Variants of an antibody Fv against an Actinomycetes polyketide cyclase

The target was a polyketide cyclase from Actinomycetes: MTIDIAAPQTRVWQILTAFEDYATWHPVLSLNGPVPDVAVGAELPMRLSGGVAGDQEFTGEIVEVDAPRRLAWQGGVPGVFLGRHSFDLVPLSEGITRFTDTERWSGSMAASVIAEHRTALEQEYTRSAEALKAVAEAHDA

Starting Fv, with the heavy and light chains each numbered sequentially: VH: EVTLKESGPALVKPTQTLTLTCTFSGFSRRRVRLRFGWIRQPPGKALEWLANIYWRDNKYYNPSLKNRLTISKDTSKNQVVLTMTNMDPVDTATYYCARKGQWSFDVWGQGTMVTVSS VL: DIQMTQSPSSLSASVGDRVTITCLASEDVLFFLAWYQQKPGKAPKLLIYAALVLESGVPSRFSGSGSGTDYTLTISSLQPEDFATYYCQQLKGSHFTFGGGTKVEIK

The two are predicted to dock like this:
Amino acid sequence: MTIDIAAPQTRVWQILTAFEDYATWHPVLSLNGPVPDVAVGAELPMRLSGGVAGDQEFTGEIVEVDAPRRLAWQGGVPGVFLGRHSFDLVPLSEGITRFTDTERWSGSMAASVIAEHRTALEQEYTRSAEALKAVAEAHDA
Amino acid sequence: EVTLKESGPALVKPTQTLTLTCTFSGFSRRRVRLRFGWIRQPPGKALEWLANIYWRDNKYYNPSLKNRLTISKDTSKNQVVLTMTNMDPVDTATYYCARKGQWSFDVWGQGTMVTVSS
Amino acid sequence: DIQMTQSPSSLSASVGDRVTITCLASEDVLFFLAWYQQKPGKAPKLLIYAALVLESGVPSRFSGSGSGTDYTLTISSLQPEDFATYYCQQLKGSHFTFGGGTKVEIK
Repeated sequence: MTIDIAAPQTRVWQILTAFEDYATWHPVLSLNGPVPDVAVGAELPMRLSGGVAGDQEFTGEIVEVDAPRRLAWQGGVPGVFLGRHSFDLVPLSEGITRFTDTERWSGSMAASVIAEHRTALEQEYTRSAEALKAVAEAHDA
Repeated sequence: EVTLKESGPALVKPTQTLTLTCTFSGFSRRRVRLRFGWIRQPPGKALEWLANIYWRDNKYYNPSLKNRLTISKDTSKNQVVLTMTNMDPVDTATYYCARKGQWSFDVWGQGTMVTVSS
Repeated sequence: DIQMTQSPSSLSASVGDRVTITCLASEDVLFFLAWYQQKPGKAPKLLIYAALVLESGVPSRFSGSGSGTDYTLTISSLQPEDFATYYCQQLKGSHFTFGGGTKVEIK
């Protein structure tokens, strides 16, 4: 999933890493625990509402941080169903950032879950990227 | 290692309100969040989930009982509290406190038997 | 709410037998399923989480399988200490539902 956002890279990064504010813009995710450090190994306690897996309370893990260019996190059960989101921010010009969400799935159930739910998952990720774009581009007139 | 202990009255009269306290100790490692639930089991019958409470006080209740249940926590006292109103003899059960891990209830208290009778 | 239909409700088996217990969910629960063992007078003990993963310290004769709506707990060679009641539980969403239980008795 790749989308161009009319906002500076630092603005997009601040929104992407302010997990305590996700409830105000993210279509399905909100923080459900202490505000994490934005650091490798940090736990990411989240609530998922209305997604493919239904309503869930889970704890992900931040696995990559290269501020303000790259954030990756993962969640699930290694060996069974593990999802990894990698978010890349590339400045195209001053005030325009290319956002890429790369998702990888692994584990013994990954192929069957993806085969059954691919379209719904892709729609979820598209809505999330569009919501990020909308909030990042919102400025006072 | 996390341990859980239920406490409360062993006997409650019909229509009264039951208050159960779960005291937890041995805090989990940072990767495990403080998330708790209550489960009951009538004698000789199946387990029935009652309620969960999460770190940010998100609360979820068994829909068939939600008008009767209140769950709360006091982290300064290491306690989770369940209140159940309008008790009836059919509510006679062992009540368990349990920690909610990511994909299961992974730590359970020993349970406390509550009998509802005149 | 998601209904969990567990079968059989009881069974008798001999030491060394392969025992299979099933749970049928009213809708897809993905991998959000756990199995518990409960001995008389004791609290339940977690055996398997995420449908397939053995909890630490659980003997390898226990295994979980299945996906979607159909899940199975297998005991490959029943031991005397496996006399207990077994419960499945779905953990998809925010309301958690147990199966009705399966009592395993030794002949």

Nothing here rests on measurement; all structures and effects on binding were predicted.

Round 1. With heavy R35->F, the binder was predicted to bind less readily than the starting design. The arginine, in CDR-H1, had formed a hydrogen bond to T59 on a target strand. Phenylalanine has no polar group to replace that bond, which may have contributed, but the variant could not be placed reliably on the target. The start remained the running best.

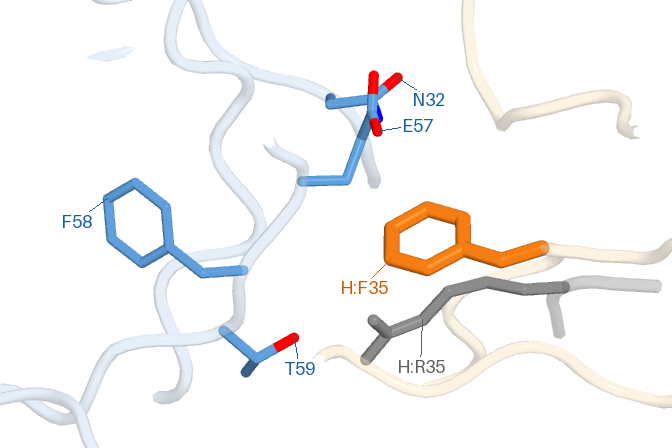
Heavy R35->F near target E57, F58 and T59, with the old side chain in gray, the new one in orange and target residues in blue. In every panel, a dashed line is a polar contact in that particular model; the text counts only contacts that most of the models share.

Round 2. In the event of heavy W55->H, affinity was expected to stay about level. The CDR-H2 tryptophan had rested on target loop residues G33 and P34, whereas histidine lay against N32 and G33. Contacts also appeared elsewhere, including light L30 with target H117. A smaller aromatic ring seemed adequate here, but the swap offered no advantage and was not kept.

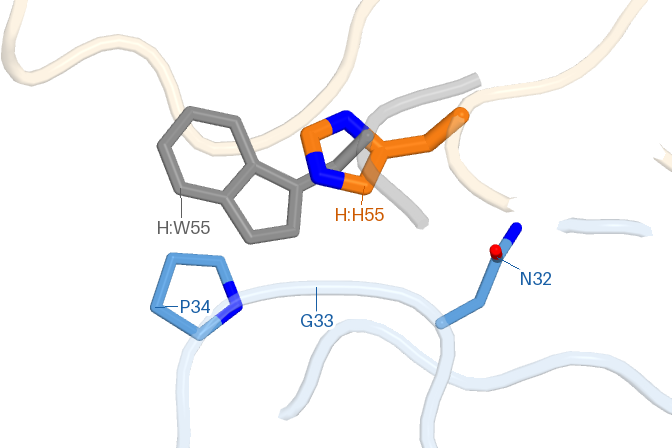
Heavy W55->H beside target N32, G33 and P34.

Round 3. Per the model, light F32->Y probably impaired recognition of the target. This CDR-L1 phenylalanine had packed against target A53 and Q56. Tyrosine adds only a hydroxyl, which needs room and, if buried, a hydrogen-bond partner. Either might have been lacking, though the variant's placement was too uncertain to tell, and it was dropped.

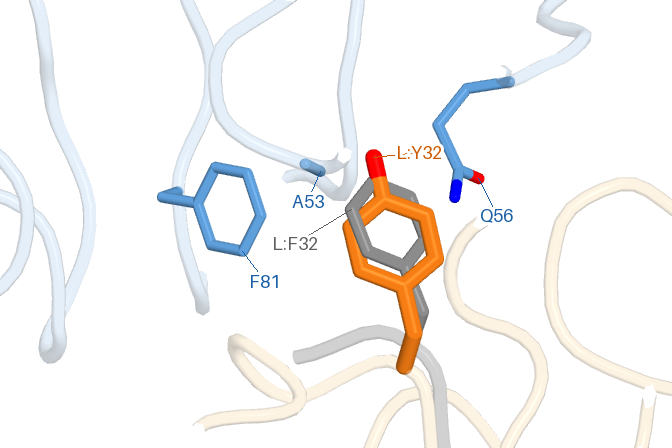
Light F32->Y with target A53, Q56 and F81.

Round 4. The heavy R35->N variant was a stronger predicted binder than the running best. Arginine's hydrogen bond to target T59 gave way to one from asparagine to E57 on the same strand. Heavy R56 also gained a backbone hydrogen bond with target N32, and light L30 met target H117. Given the phenylalanine result, a compact polar side chain appeared to suit this position better than a bulky one. The swap was carried forward.

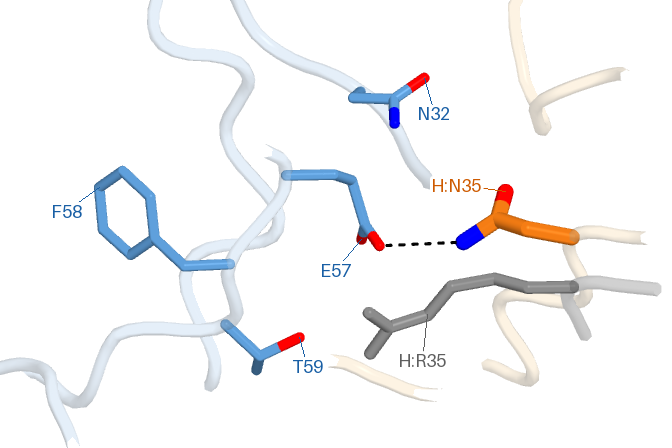
Heavy R35->N near target N32, E57, F58 and T59.

Round 5. Introducing light G93->T greatly decreased the computed affinity. The glycine, in CDR-L3, had made a main-chain hydrogen bond with the backbone of target D55, and no dependable arrangement emerged for the variant. Glycine allows close approaches and backbone angles that are difficult for branched threonine, so crowding or a distorted loop was plausible. Glycine stayed.

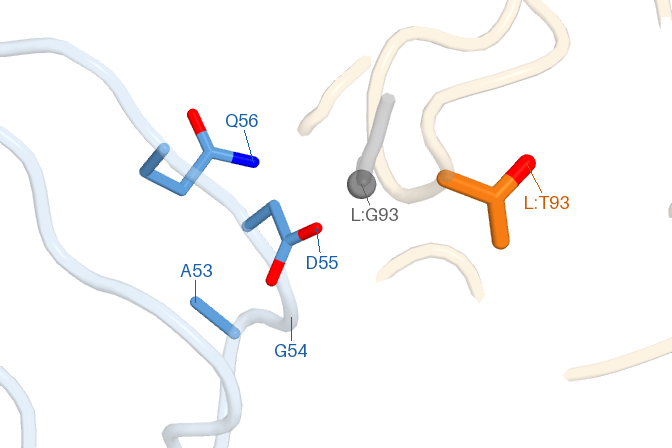
Light G93->T, laid onto the earlier design's pose, with target A53, G54, D55 and Q56.

Round 6. The modelled verdict on light F32->Y, now in the design carrying heavy N35, was sharply reduced binding. Phenylalanine had again sat against target A53 and Q56, and again the tyrosine variant could not be positioned with confidence. The heavy-chain change had evidently not made the hydroxyl acceptable, and the swap was discarded.

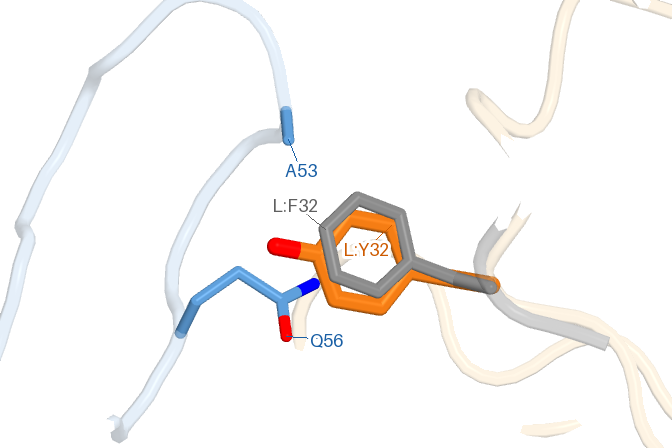
Light F32->Y beside target A53 and Q56.

Round 7. Given heavy R33->L, the binder was predicted to engage the target less readily. This CDR-H1 arginine, salt-bridged to target E43 at the start, lay against target P45 in the running best. Leucine only grazed target T59, and heavy R56 lost its hold on target N32 and G33. The shorter side chain may have lacked the reach to support this region, so arginine remained.

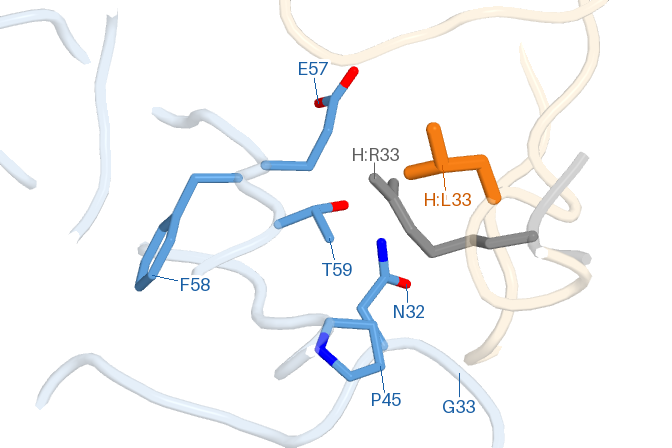
Heavy R33->L among target N32, G33, P45 and T59.

Round 8. With heavy N58->K, affinity was expected to increase. The CDR-H2 asparagine had scarcely reached target R47, whereas lysine packed against it. Both lysine and arginine are positive, so any direct benefit probably came from lysine's long hydrocarbon stem. Heavy Y60 gained a hydrogen bond to target D55, while light G93 lost its backbone bond to that residue. Heavy W55 also left target P34, and heavy R56 lost its backbone bond with target N32. The variant became the running best.

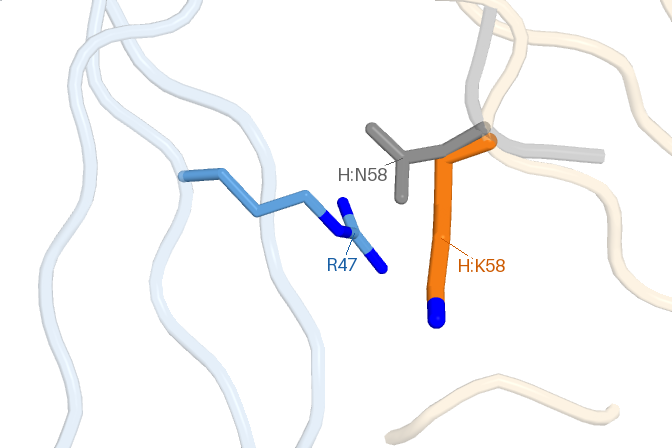
Heavy N58->K next to target R47.

Round 9. According to the model, light V53->I probably weakened recognition. The CDR-L2 valine had been in marginal contact with target V77 and V80, and isoleucine packed more fully against both. Such hydrophobic contact would ordinarily help, so the contacts did not explain the result. Valine was retained.

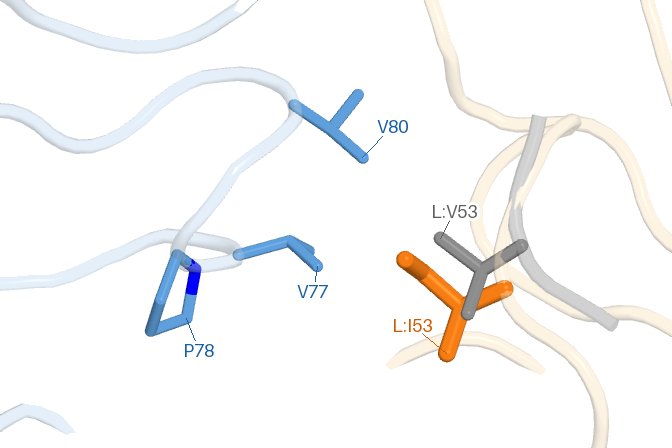
Light V53->I with target V77, P78 and V80.

Round 10. The light L30->V variant was a weaker computed binder than the running best. Leucine, in CDR-L1, had spanned target A53 in a loop and H117 in a helix, while valine touched target V113 instead. Being a carbon shorter and branched nearer the backbone, valine probably could not bridge the same gap. It was not adopted.

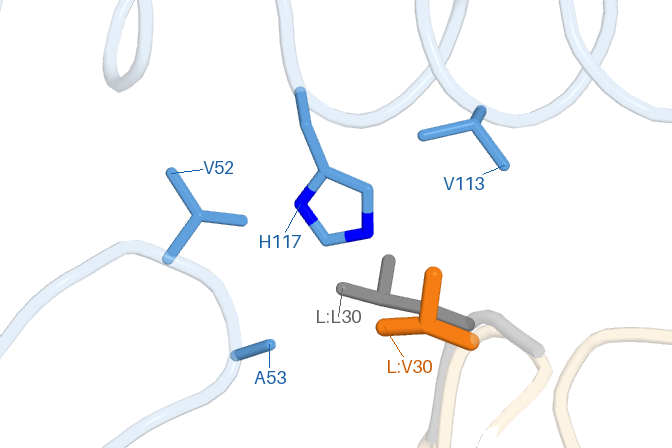
Light L30->V among target V52, A53, V113 and H117.

Round 11. Introducing heavy Q102->H decreased the predicted affinity. The CDR-H3 glutamine had lain along target F58 and T59 and hydrogen-bonded to the T59 backbone. Histidine kept these interactions and added bonds to the target's E57 backbone and T59 side chain, while heavy R30 gained a salt bridge with target E43. The richer contacts left the decline unexplained, and glutamine stayed.

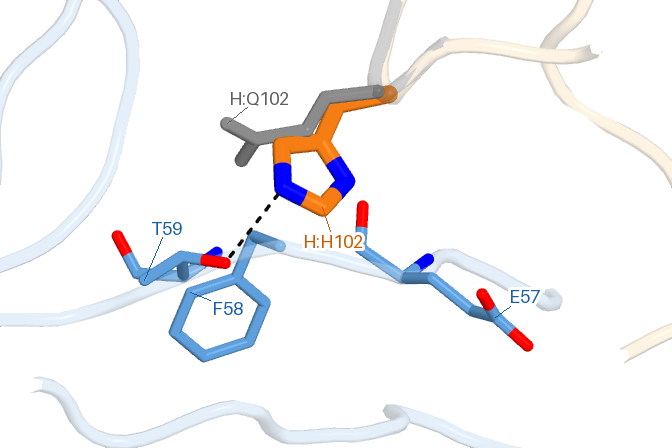
Heavy Q102->H alongside target E57, F58 and T59.

Round 12. The computed verdict on heavy R33->Y was reduced binding. Arginine had by now contacted target P34 and P45, of which tyrosine kept only P45. Heavy W55 picked up target P34, and heavy K100 formed a salt bridge with target E57. However, hydrogen bonds from heavy Q102 to target T59 and from light D28 to target H117 disappeared, as did light F31's contact with target V77. The ring may have shifted the Fv's overall seating, and it was rejected.

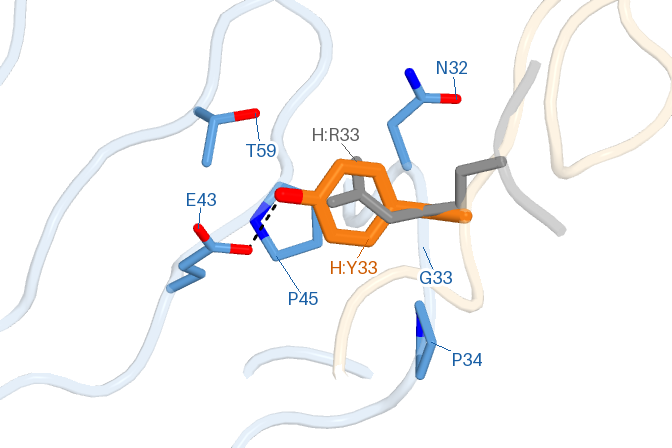
Heavy R33->Y near target P34, E43, P45 and T59.

Round 13. Carrying heavy W55->Q, the binder bound less readily in the model. Tryptophan had covered target N32 and G33, but glutamine merely brushed them, and heavy R33 came away from target P45. Since histidine had been tolerated, a flat aromatic face seemed to be what suited this loop. Tryptophan was kept.

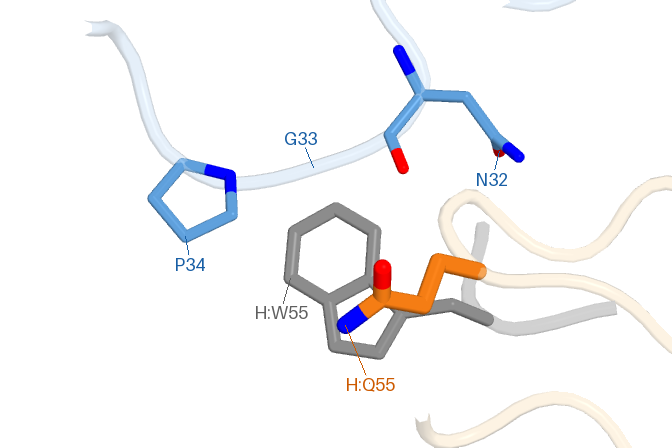
Heavy W55->Q beside target N32, G33 and P34.

Round 14. In the event of light A51->V, affinity was predicted to rise. The CDR-L2 alanine had hardly reached M109 on a target helix, whereas valine packed against it and light L52 gave up that contact. Heavy W55 also gained a hydrogen bond to target N32. Valine's extra methyl groups plausibly matched the nonpolar methionine, and the swap joined the running best.

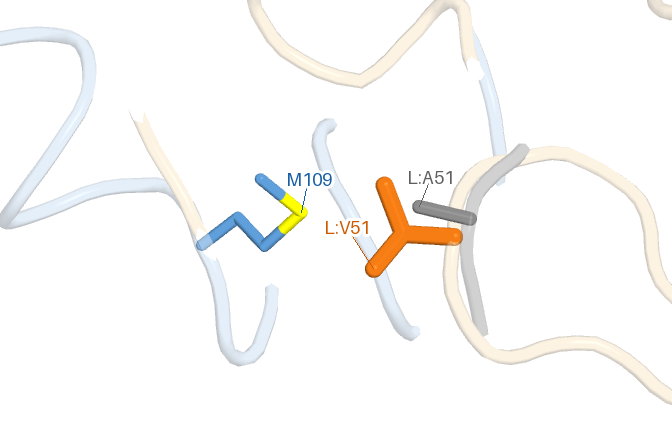
Light A51->V next to target M109.

Round 15. Per the model, light V51->Y probably impaired recognition. Tyrosine preserved valine's contact with target M109, reached target V80 and hydrogen-bonded to target S108. Some contacts formed elsewhere, but light D28 parted from target H117 and heavy W55 lost its hydrogen bond to target N32. The large ring may have been accommodated at the expense of the wider fit. Valine remained.

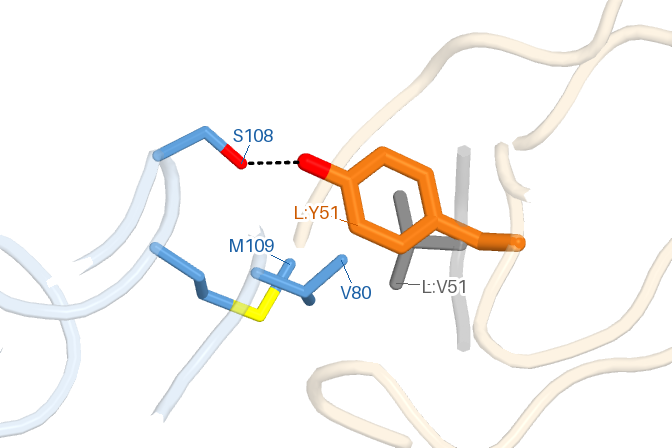
Light V51->Y with target V80, S108 and M109.

Round 16. The light F32->Y variant, now also carrying heavy K58 and light V51, was a far weaker predicted binder than the running best. Tyrosine lay against target A53 and Q56, as phenylalanine had. Light G93 gained a backbone bond with target A53, while heavy Q102 lost its bond to the target T59 backbone. These changes hardly accounted for so large a drop, although the hydroxyl's lack of an evident partner may have mattered. The swap was dropped.

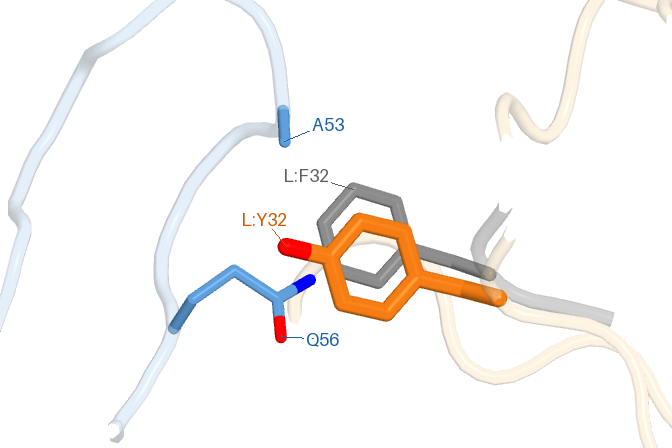
Light F32->Y near target A53 and Q56.

Round 17. Introducing light F31->D greatly decreased the modelled affinity. The CDR-L1 phenylalanine had nestled among target V77, V80, F81 and M109, and the variant yielded no trustworthy placement. Aspartate probably both removed hydrophobic packing and set a charge against a nonpolar patch. The running best was unchanged.

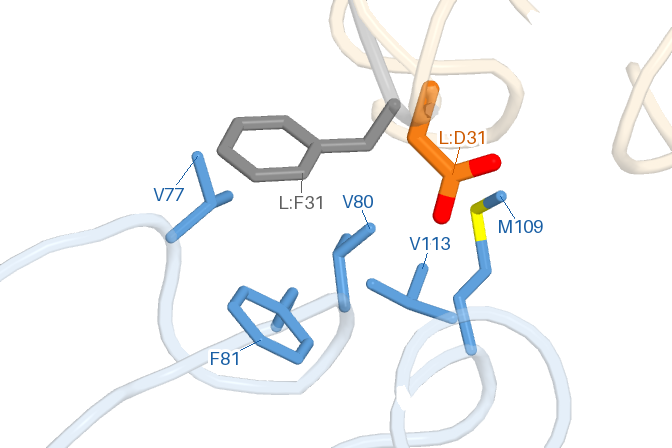
Light F31->D, laid onto the earlier design's pose, with target V77, V80, F81 and M109.

The best design overall was heavy R35->N + heavy N58->K + light A51->V. It was predicted to bind far better than the start, with moderate confidence in its modelled interface.

Final sequence: VH: EVTLKESGPALVKPTQTLTLTCTFSGFSRRRVRLNFGWIRQPPGKALEWLANIYWRDKKYYNPSLKNRLTISKDTSKNQVVLTMTNMDPVDTATYYCARKGQWSFDVWGQGTMVTVSS VL: DIQMTQSPSSLSASVGDRVTITCLASEDVLFFLAWYQQKPGKAPKLLIYAVLVLESGVPSRFSGSGSGTDYTLTISSLQPEDFATYYCQQLKGSHFTFGGGTKVEIK

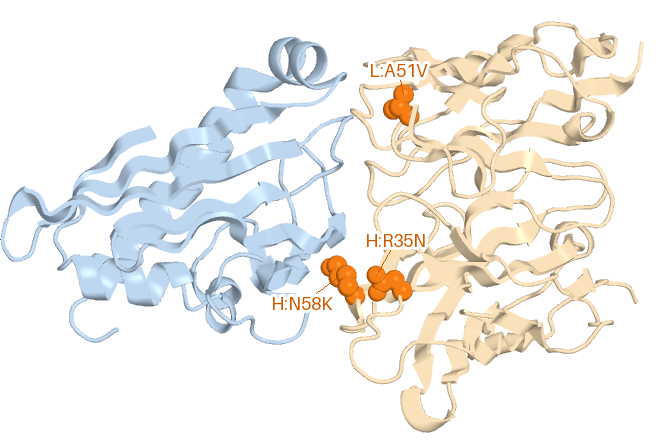
The whole final complex, with the target in pale blue, the binder in pale orange and side chains that differ from the start as orange spheres.

On the light chain, the predictions favored closely sized nonpolar side chains. The target patch of V77, V80, F81 and M109 took the ring of light F31, supported by light A50, V51 and L52. At light position 51, valine outperformed both alanine and tyrosine. Around target A53, the preferences were leucine at light 30, phenylalanine at light 32 and glycine at light 93.

On the heavy chain, they favored polar side chains along the target's E57 to T59 strand, namely asparagine at 35 and glutamine at 102. Long side chains suited heavy 33 and 58, with arginine against target P45 and lysine against target R47, and an aromatic ring at heavy 55 suited the target's N32 and G33. Heavy Y54, R56, Y60 and W103 and light D28, L91 and K92 also contributed contacts but were never varied.

The predictions weighed most heavily against aspartate at light 31, tyrosine at light 32 and threonine at light 93. They also argued against judging a swap by added contacts alone, since light I53, light Y51 and heavy H102 each touched more of the target yet lowered the predicted affinity.